The target is adenosylcobinamide kinase from Eubacteriales.

Target sequence: MILITGGSFQGKTEFAVMRFPERERIVHFEEQVRDWIREGLDPICQTERLVKEHPDSVVVIDEIGSGIVPMNQEERIWREAVGRAGCKIAESAVEVYRVMSGIGIRIK

Starting nanobody, numbered sequentially along its chain: QLQLVESGGGLVQAGGSMRLSCAASGSSSNDEPGWHRQAPGKQRELVAAIFEGRTIYDDSVKGRFTISRDNTKNTVYLQMNSLKVEDTAVYYCARYKDNIILKRYWGQGTQVTVSS

Predicted complex (target, then binder):
């Protein structure tokens, strides 16, 4: 499993397409986490299932958990869940990249 | 299930042009269509892709190849101009099917041979 992280609009998906063109991609994983929460599912349990079922995939996640802007409770729960799910994926990943301004830096 | 059929390959002289086609059966909107190639003894490499309404090209083909799609025919094209012997490979059409988990689908490949 490969993890690609970074802020919104940093070119993460383009990096994934160019660097790992042969792999399945799981894009906008932060939105998948939101959908699981709204469906009443545990995002961590679903993330563990994803890692088992798609061990060779590339996962793309927005870094959304660093804001200091006041948010409603639903947004806070979502941001925390994305952070925890991202950590779970990073534990299983053989490579982790952070993308800034279209430049991918390997951090694992 | 999504199925992809490539056509248009064959033998061409260096400096010539060729157009590859990839027809898809089985519906999917928001696919990420692409063309990859594999030369003998080399790994498969990305040639061109469309993602999120944008086009990407490998540097070796930029300015010579053009990827396009016709949504009414559910078909993706690769126009190859100014062909070089180095472009000789099996060309594969690829698509990624829908939603957050983009599963990759491949055609069977079509041979392109560029003679000097």
């Amino acid at each position: 499993m490969i993890l690609i992280t970074g802020g919104s609009f940093q070119g993460k998906t383009e990096f994934a397409v160019m660097r790992f063109p042969e792999r399945e991609r799981i894009v906008h994983f932060e939105e998948q986490v939101r959908d699981w929460i709204r469906e009443g599912l545990d995002p961590i349990c679903q993330t563990e299932r994803l890692v088992k079922e798609h061990p060779d995939s590339v996962v793309v996640i927005d870094e959304i958990g660093s804001g200091i802007v006041p948010m409603n409770q639903e947004e806070r729960i979502w941001r925390e869940a994305v952070g925890r799910a991202g950590c779970k994926i990073a534990e299983s990943a053989v490579e982790v990249y952070r993308v800034m301004s279209g430049i991918g830096i390997r951090i694992k | 299930q999504l199925q992809l059929v490539e056509s248009g390959g064959g033998l061409v002289q260096a400096g010539g042009s060729m157009r590859l086609s990839c027809a898809a059966s089985g519906s999917s909107s928001n696919d990420e269509p692409g063309w990859h190639r594999q030369a003998p003894g080399k790994q498969r490499e990305l040639v061109a892709a469309i993602f999120e309404g944008r086009t990407i090209y490998d540097d070796s083909v930029k300015g010579r190849f053009t990827i396009s799609r016709d949504n009414t025919k559910n078909t993706v094209y690769l126009q190859m101009n100014s062909l070089k012997v180095e472009d000789t490979a099996v060309y594969y059409c690829a698509r990624y099917k829908d939603n957050i988990i983009l599963k990759r689908y491949w055609g069977q490949g079509t041979q392109v041979t560029v003679s000097s």

Every structure and shift in binding described here is a computational prediction, not an experimental observation.

## Round 1: E32D, F51V, I100F

Per the model, E32D, F51V and I100F together probably boost affinity for the target. The starting binder has no reliable docking arrangement, but this variant does. In CDR3, Phe100 makes a backbone hydrogen bond with target Val27 and rests against target His28, Glu31 and Gln32. In CDR2, the smaller Val51 fits against the target helix bearing Thr13, Glu14 and Val17. Asp32, in CDR1, makes no lasting contact. The three changes cannot be credited separately, and the variant becomes the parent, the design on which further changes are made.

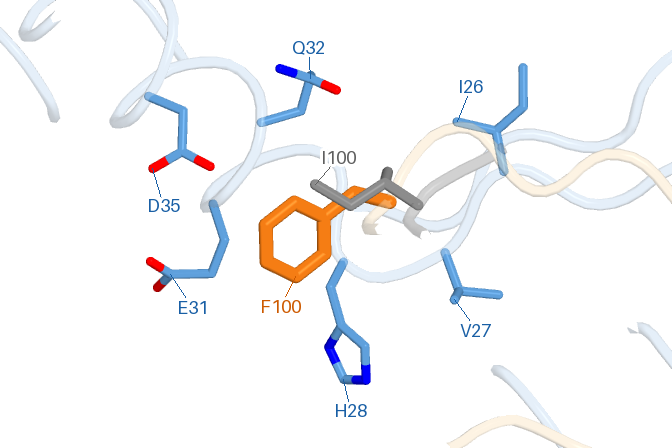
I100F near target Val27, His28, Glu31 and Gln32, with the old side chain gray, the new one orange and target residues blue. Each close-up shows one of several predicted models, with close polar atoms joined by dashes; the text goes by what most predictions agree on, which may be fewer bonds.

## Round 2: D32Y, I56L, R104T

After D32Y, I56L and R104T, predicted binding deteriorates. The binder can no longer be placed with confidence. In the parent, Ile56 of CDR2 touches target Glu14 and Met18, while Arg104 of CDR3 hydrogen-bonds to the target backbone from Pro21 to Arg23. Disturbing either patch, or adding bulk at binder position 32, could be responsible. The parent stays.

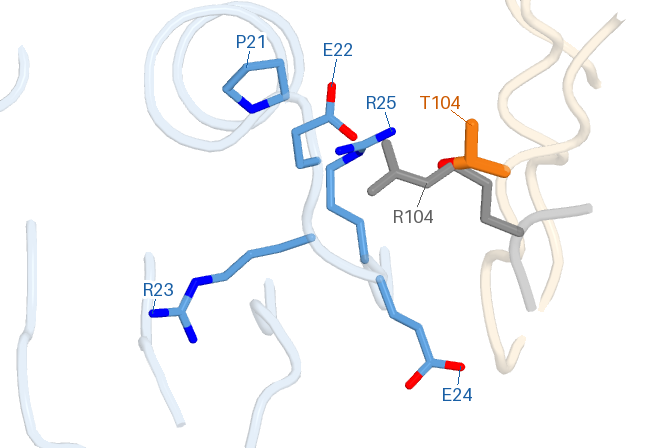
R104T beside target Pro21, Glu22, Arg23 and Arg25.

## Round 3: I101V

Following I101V, modelled binding is essentially unaltered. One carbon shorter, this CDR3 side chain keeps target Ile26 and His54 and trades Leu50 for Glu24. Elsewhere, binder Phe100 gains target Trp36, and binder Ile56 loses target Glu14. The site seems to accept either branched hydrophobic residue, and the parent keeps isoleucine.

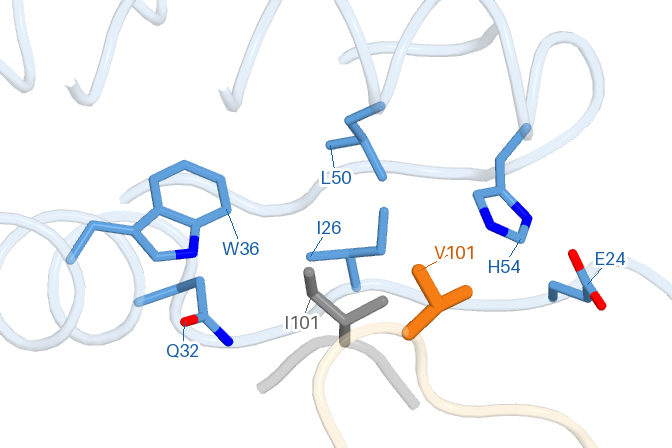
I101V among target Glu24, Ile26, Leu50 and His54.

## Round 4: Y96D

What Y96D produces is tighter predicted binding. Tyr96, in CDR3, lies against target Arg25 and hydrogen-bonds to it; aspartate forms a salt bridge instead. Binder Asp32 also pairs with that arginine, so better charge matching is the likely reason for the gain. Binder Ile101 shifts from target Leu50 to Glu24, and binder Arg104 loses its packing against target Glu22. The change is carried forward.

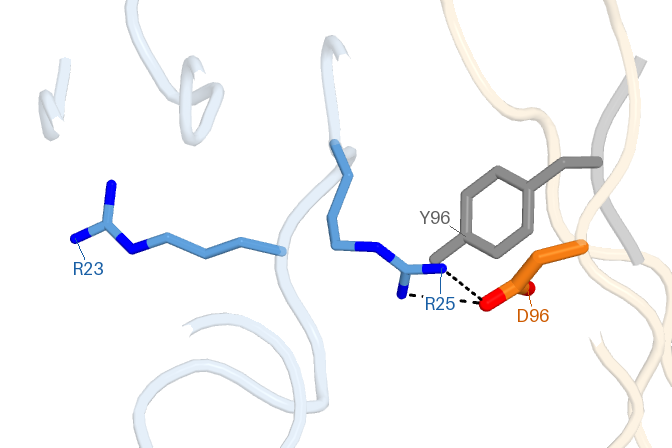
Y96D with target Arg23 and Arg25.

## Round 5: D31R, I101V

For D31R with I101V, the computed verdict on binding is favorable. Arg31, in CDR1, only grazes target Val27, where aspartate had no stable contact. Binder Val101 keeps the same partners as isoleucine. The larger shift is at binder Phe100, which gives up its backbone bond to target Val27 and its contacts with His28 and Glu31, and gains target Ile26 and Leu50. These hydrophobic neighbors may suit the ring better. Since I101V alone was neutral in an earlier parent, the gain may come from Arg31 or from the combination. Both are kept.

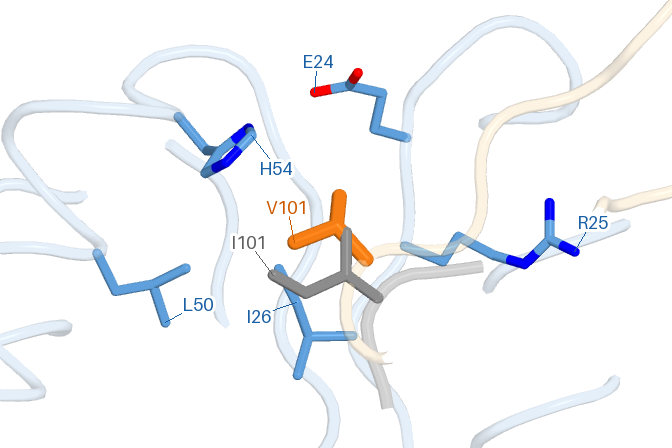
I101V with target Glu24, Ile26, Leu50 and His54.

## Round 6: R31D, F100I, V101I

According to the model, R31D, F100I and V101I probably lower affinity a great deal. Two of these simply undo the previous round: Asp31 is again out of contact, and Ile101 touches target Ile26 and Leu50. The new element is binder Ile100, which reaches only target Glu31 and Gln32, whereas phenylalanine spanned Ile26, Gln32, Trp36 and Leu50. Losing the ring's broad hydrophobic contact plausibly explains much of the drop, though the reversions may contribute. The parent stands.

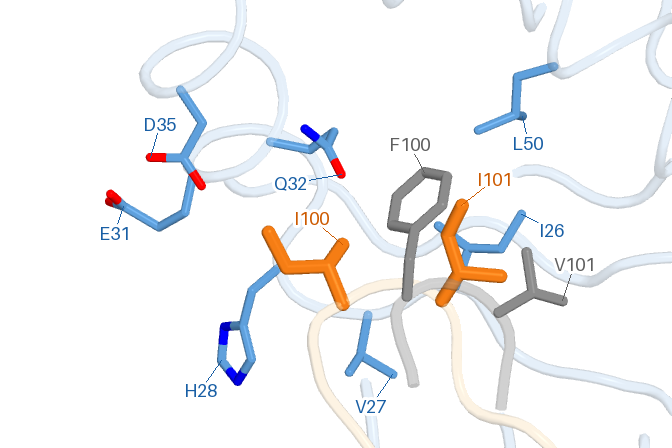
F100I and V101I near target Ile26, Glu31, Gln32 and Leu50.

## Round 7: R104H

Computed binding after R104H deteriorates sharply. Binder Arg104 sits near the like charge of target Arg25. Histidine removes that repulsion, hydrogen-bonds to target Arg25 and the Pro21 backbone, and leans on target Glu22. Binder His36 and Phe100 gain contacts too. All of this looks helpful, so the contacts do not explain the loss. The change is dropped.

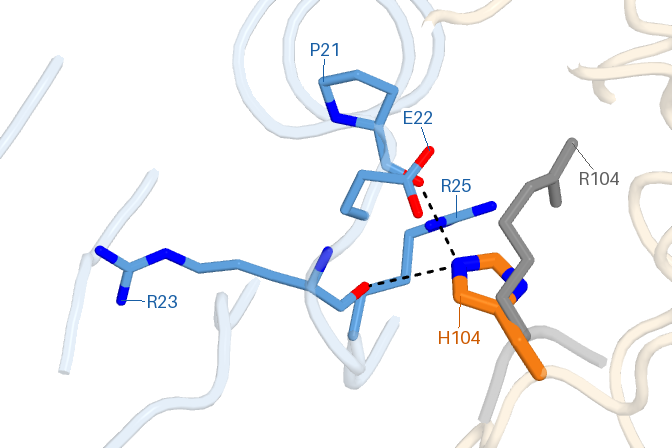
R104H beside target Pro21, Glu22 and Arg25.

## Round 8: D96W

Following D96W, predicted binding is greatly reduced. Tryptophan lies against target Arg23 and Arg25 but cannot form aspartate's salt bridge. In CDR2, Val51 loses target Glu14 and Glu52 loses target Thr13. New contacts from binder Lys103 and Arg104 apparently do not compensate, suggesting that the charge pair matters in this parent. Asp96 stays.

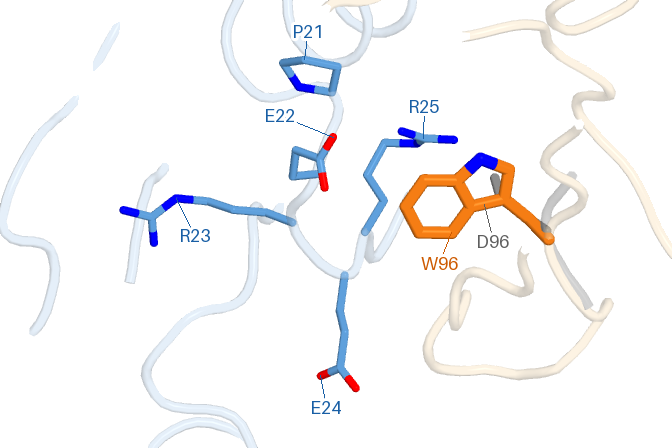
D96W against target Arg23 and Arg25.

## Round 9: N30S

N30S produces tighter binding in the model. Neither asparagine nor the smaller serine at this CDR1 position makes steady contact with the target, so the contacts offer no explanation, although an effect on loop shape is possible. Ser30 joins the parent.

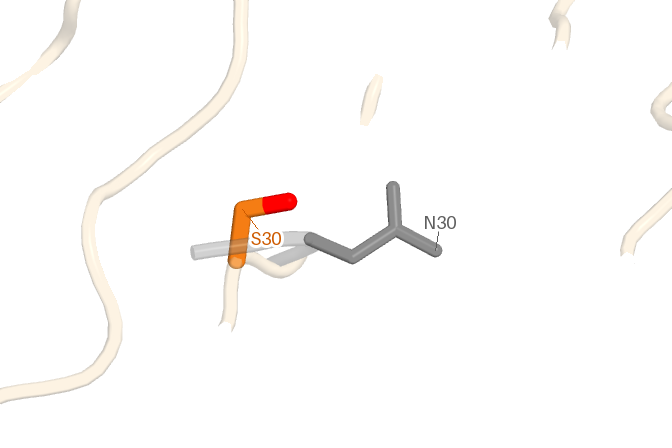
N30S, with no target residue near enough to draw.

## Round 10: P33V, D96W, R104L

When P33V, D96W and R104L are evaluated together, the predicted effect on binding is unfavorable. Position 33 in CDR1 stays off the target, and binder Leu104 settles against target Glu22. Binder Trp96 exchanges the salt bridge for packing against target Arg25 and a hydrogen bond to the Arg23 backbone. Binder Asp32 picks up the pairing with Arg25, but CDR2 loses contacts with target Glu14 and His28, which may contribute to the decline. None of the three is kept.

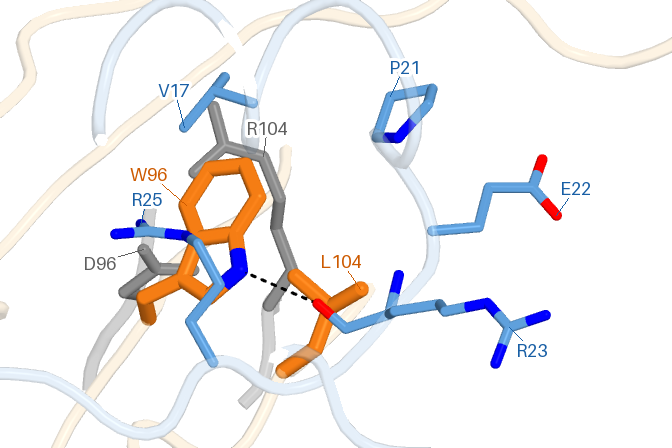
R104L and D96W near target Glu22, Arg23 and Arg25.

## Round 11: D98G, N99T, R104L

Per the model, D98G, N99T and R104L probably raise affinity. CDR3 positions 98 and 99 have no persistent target contact before or after. Binder Leu104 meets target Glu22 and removes a positive charge from beside target Arg25. Binder His36, Arg44 and Phe100 gain contacts with target Pro21, Glu22 and Phe29, respectively. Charge relief cannot be the whole story, since histidine offered it too; leucine's shape or the altered loop may matter. All three changes go forward.

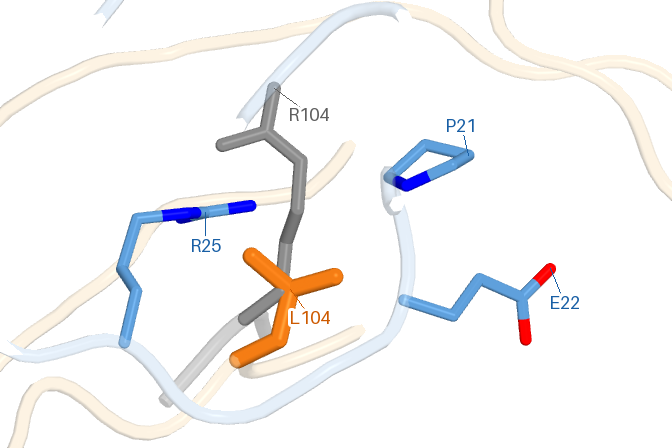
R104L with target Pro21, Glu22 and Arg25.

## Round 12: S30N, D96W

After S30N and D96W, modelled binding remains comparable. Binder Asn30 stays out of contact, while Trp96 loses the salt bridge and spreads over target Arg23, Glu24 and Arg25. Binder Val101 loses two of its partners, but binder Asp32 pairs with target Arg25. That pairing may soften the loss, though it did not rescue round 10. The cost of tryptophan seems to depend on the surrounding sequence. The parent is unchanged.

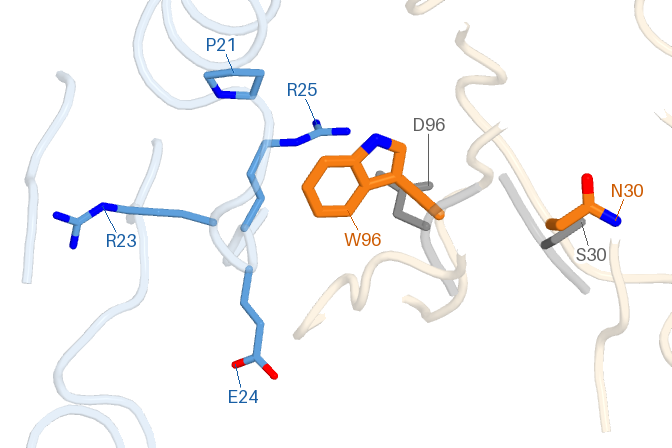
D96W and S30N, shown with target Arg23, Glu24 and Arg25.

## Round 13: S28L, K97V

Following S28L and K97V, predicted binding is enhanced. Both put in hydrophobic side chains, in CDR1 and CDR3 respectively, yet neither position holds a target contact before or after. Binder His36, Arg44 and Leu102 actually lose some packing, so the contacts leave this gain unexplained. Both changes enter the parent.

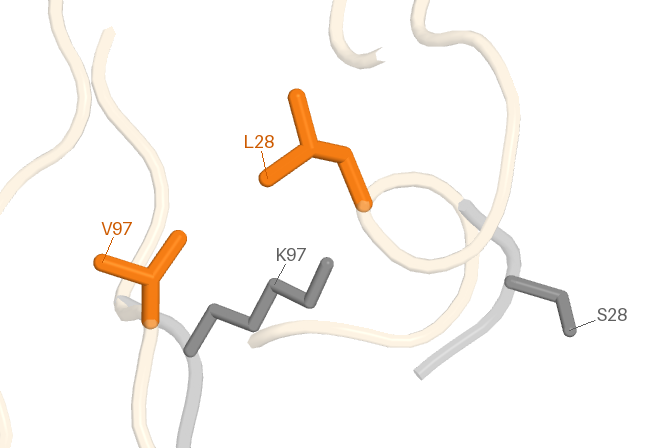
S28L and K97V, with the old binder overlaid on the new pose and no target residue close enough to draw.

## Round 14: V51H, V101H

What V51H and V101H produce is much weaker computed binding. The variant has no dependable placement on the target. In the parent, Val51 fits against target Thr13, Glu14 and Val17, and Val101 against target Glu24, Ile26 and His54. A larger, more polar ring may fit poorly at either site or both. The valines stay.

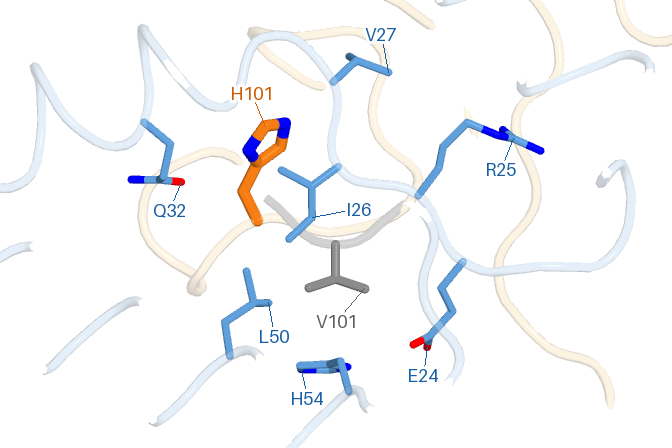
V101H among target Glu24, Ile26 and His54.

## Round 15: L102I

For L102I, the model's call on binding is neutral. This CDR3 residue makes a backbone-to-backbone hydrogen bond with target Arg25, which either isomer can supply. Isoleucine adds some packing against the same arginine without evident benefit, and the parent retains leucine.

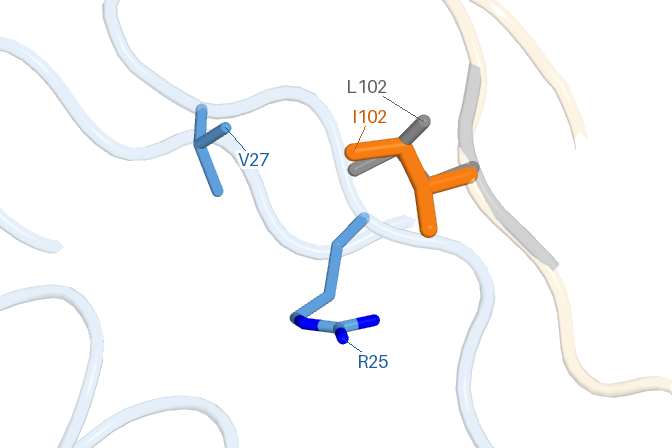
L102I beside target Arg25 and Val27.

## Round 16: D96Q, V101Y, L102D

By the model's estimate, D96Q, V101Y and L102D probably lower affinity severely. The binder's neutral Gln96 touches target Arg25 without a salt bridge, although binder Asp32 gains one. Binder Tyr101 keeps valine's partners, hydrogen-bonds to target Glu24 and reaches target Ser57. Binder Asp102 preserves the backbone bond. The lost charge at 96, the bulk at 101 or the new charge at 102 could each be costly. None is adopted.

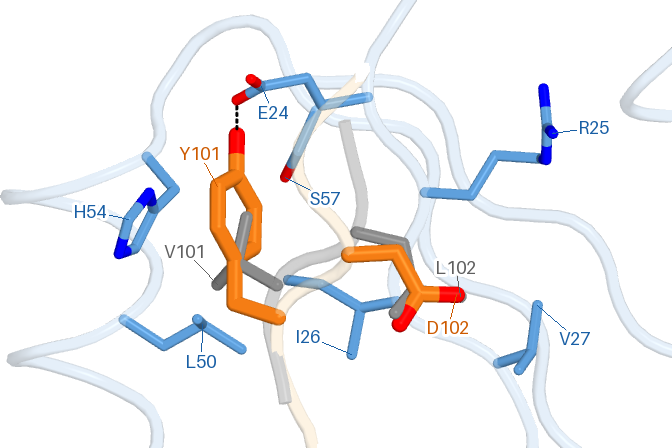
V101Y and L102D near target Glu24, Arg25, Ile26, His54 and Ser57.

## The resulting design

The best design overall comes from round 13. It has a confidently modelled interface and is predicted to bind far better than the starting nanobody.

Its sequence: QLQLVESGGGLVQAGGSMRLSCAASGSLSSRDPGWHRQAPGKQRELVAAIVEGRTIYDDSVKGRFTISRDNTKNTVYLQMNSLKVEDTAVYYCARDVGTFVLKLYWGQGTQVTVSS

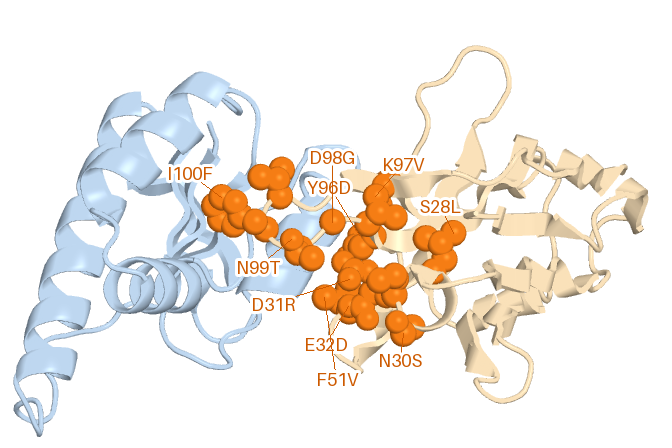
The whole complex, with the target pale blue, the binder pale orange and side chains that differ from the start as orange spheres.

## What this target wants

The predictions favor a CDR3 that follows the target loop from Glu22 to Ile26. They prefer an aromatic phenylalanine at binder position 100, covering target Ile26, Phe29, Gln32, Trp36 and Leu50, with a compact hydrophobic valine or isoleucine at 101. Target Arg25 is served by a salt bridge from binder Asp96 and a backbone bond from position 102, where leucine and isoleucine do about equally well. Binder Leu104 and framework Trp106 rest against target Glu22, which also pairs with framework Arg44.

A second patch places the binder's aliphatic Leu46, Val51 and Ile56 along the target helix from Thr13 to Met18. Beside it, binder Arg54 pairs with target Glu14, and binder Glu52 hydrogen-bonds to target His28.

The predictions disfavor histidine at binder position 104, and tryptophan at 96 comes out even at best. Variants with isoleucine at 100, or bulky polar rings at 51 or 101, also fare badly, though that evidence comes from combined changes. Finally, Ser30 and the pair Leu28 and Val97 improve predicted binding without steady contacts of their own, so binder loop positions outside the interface deserve attention too.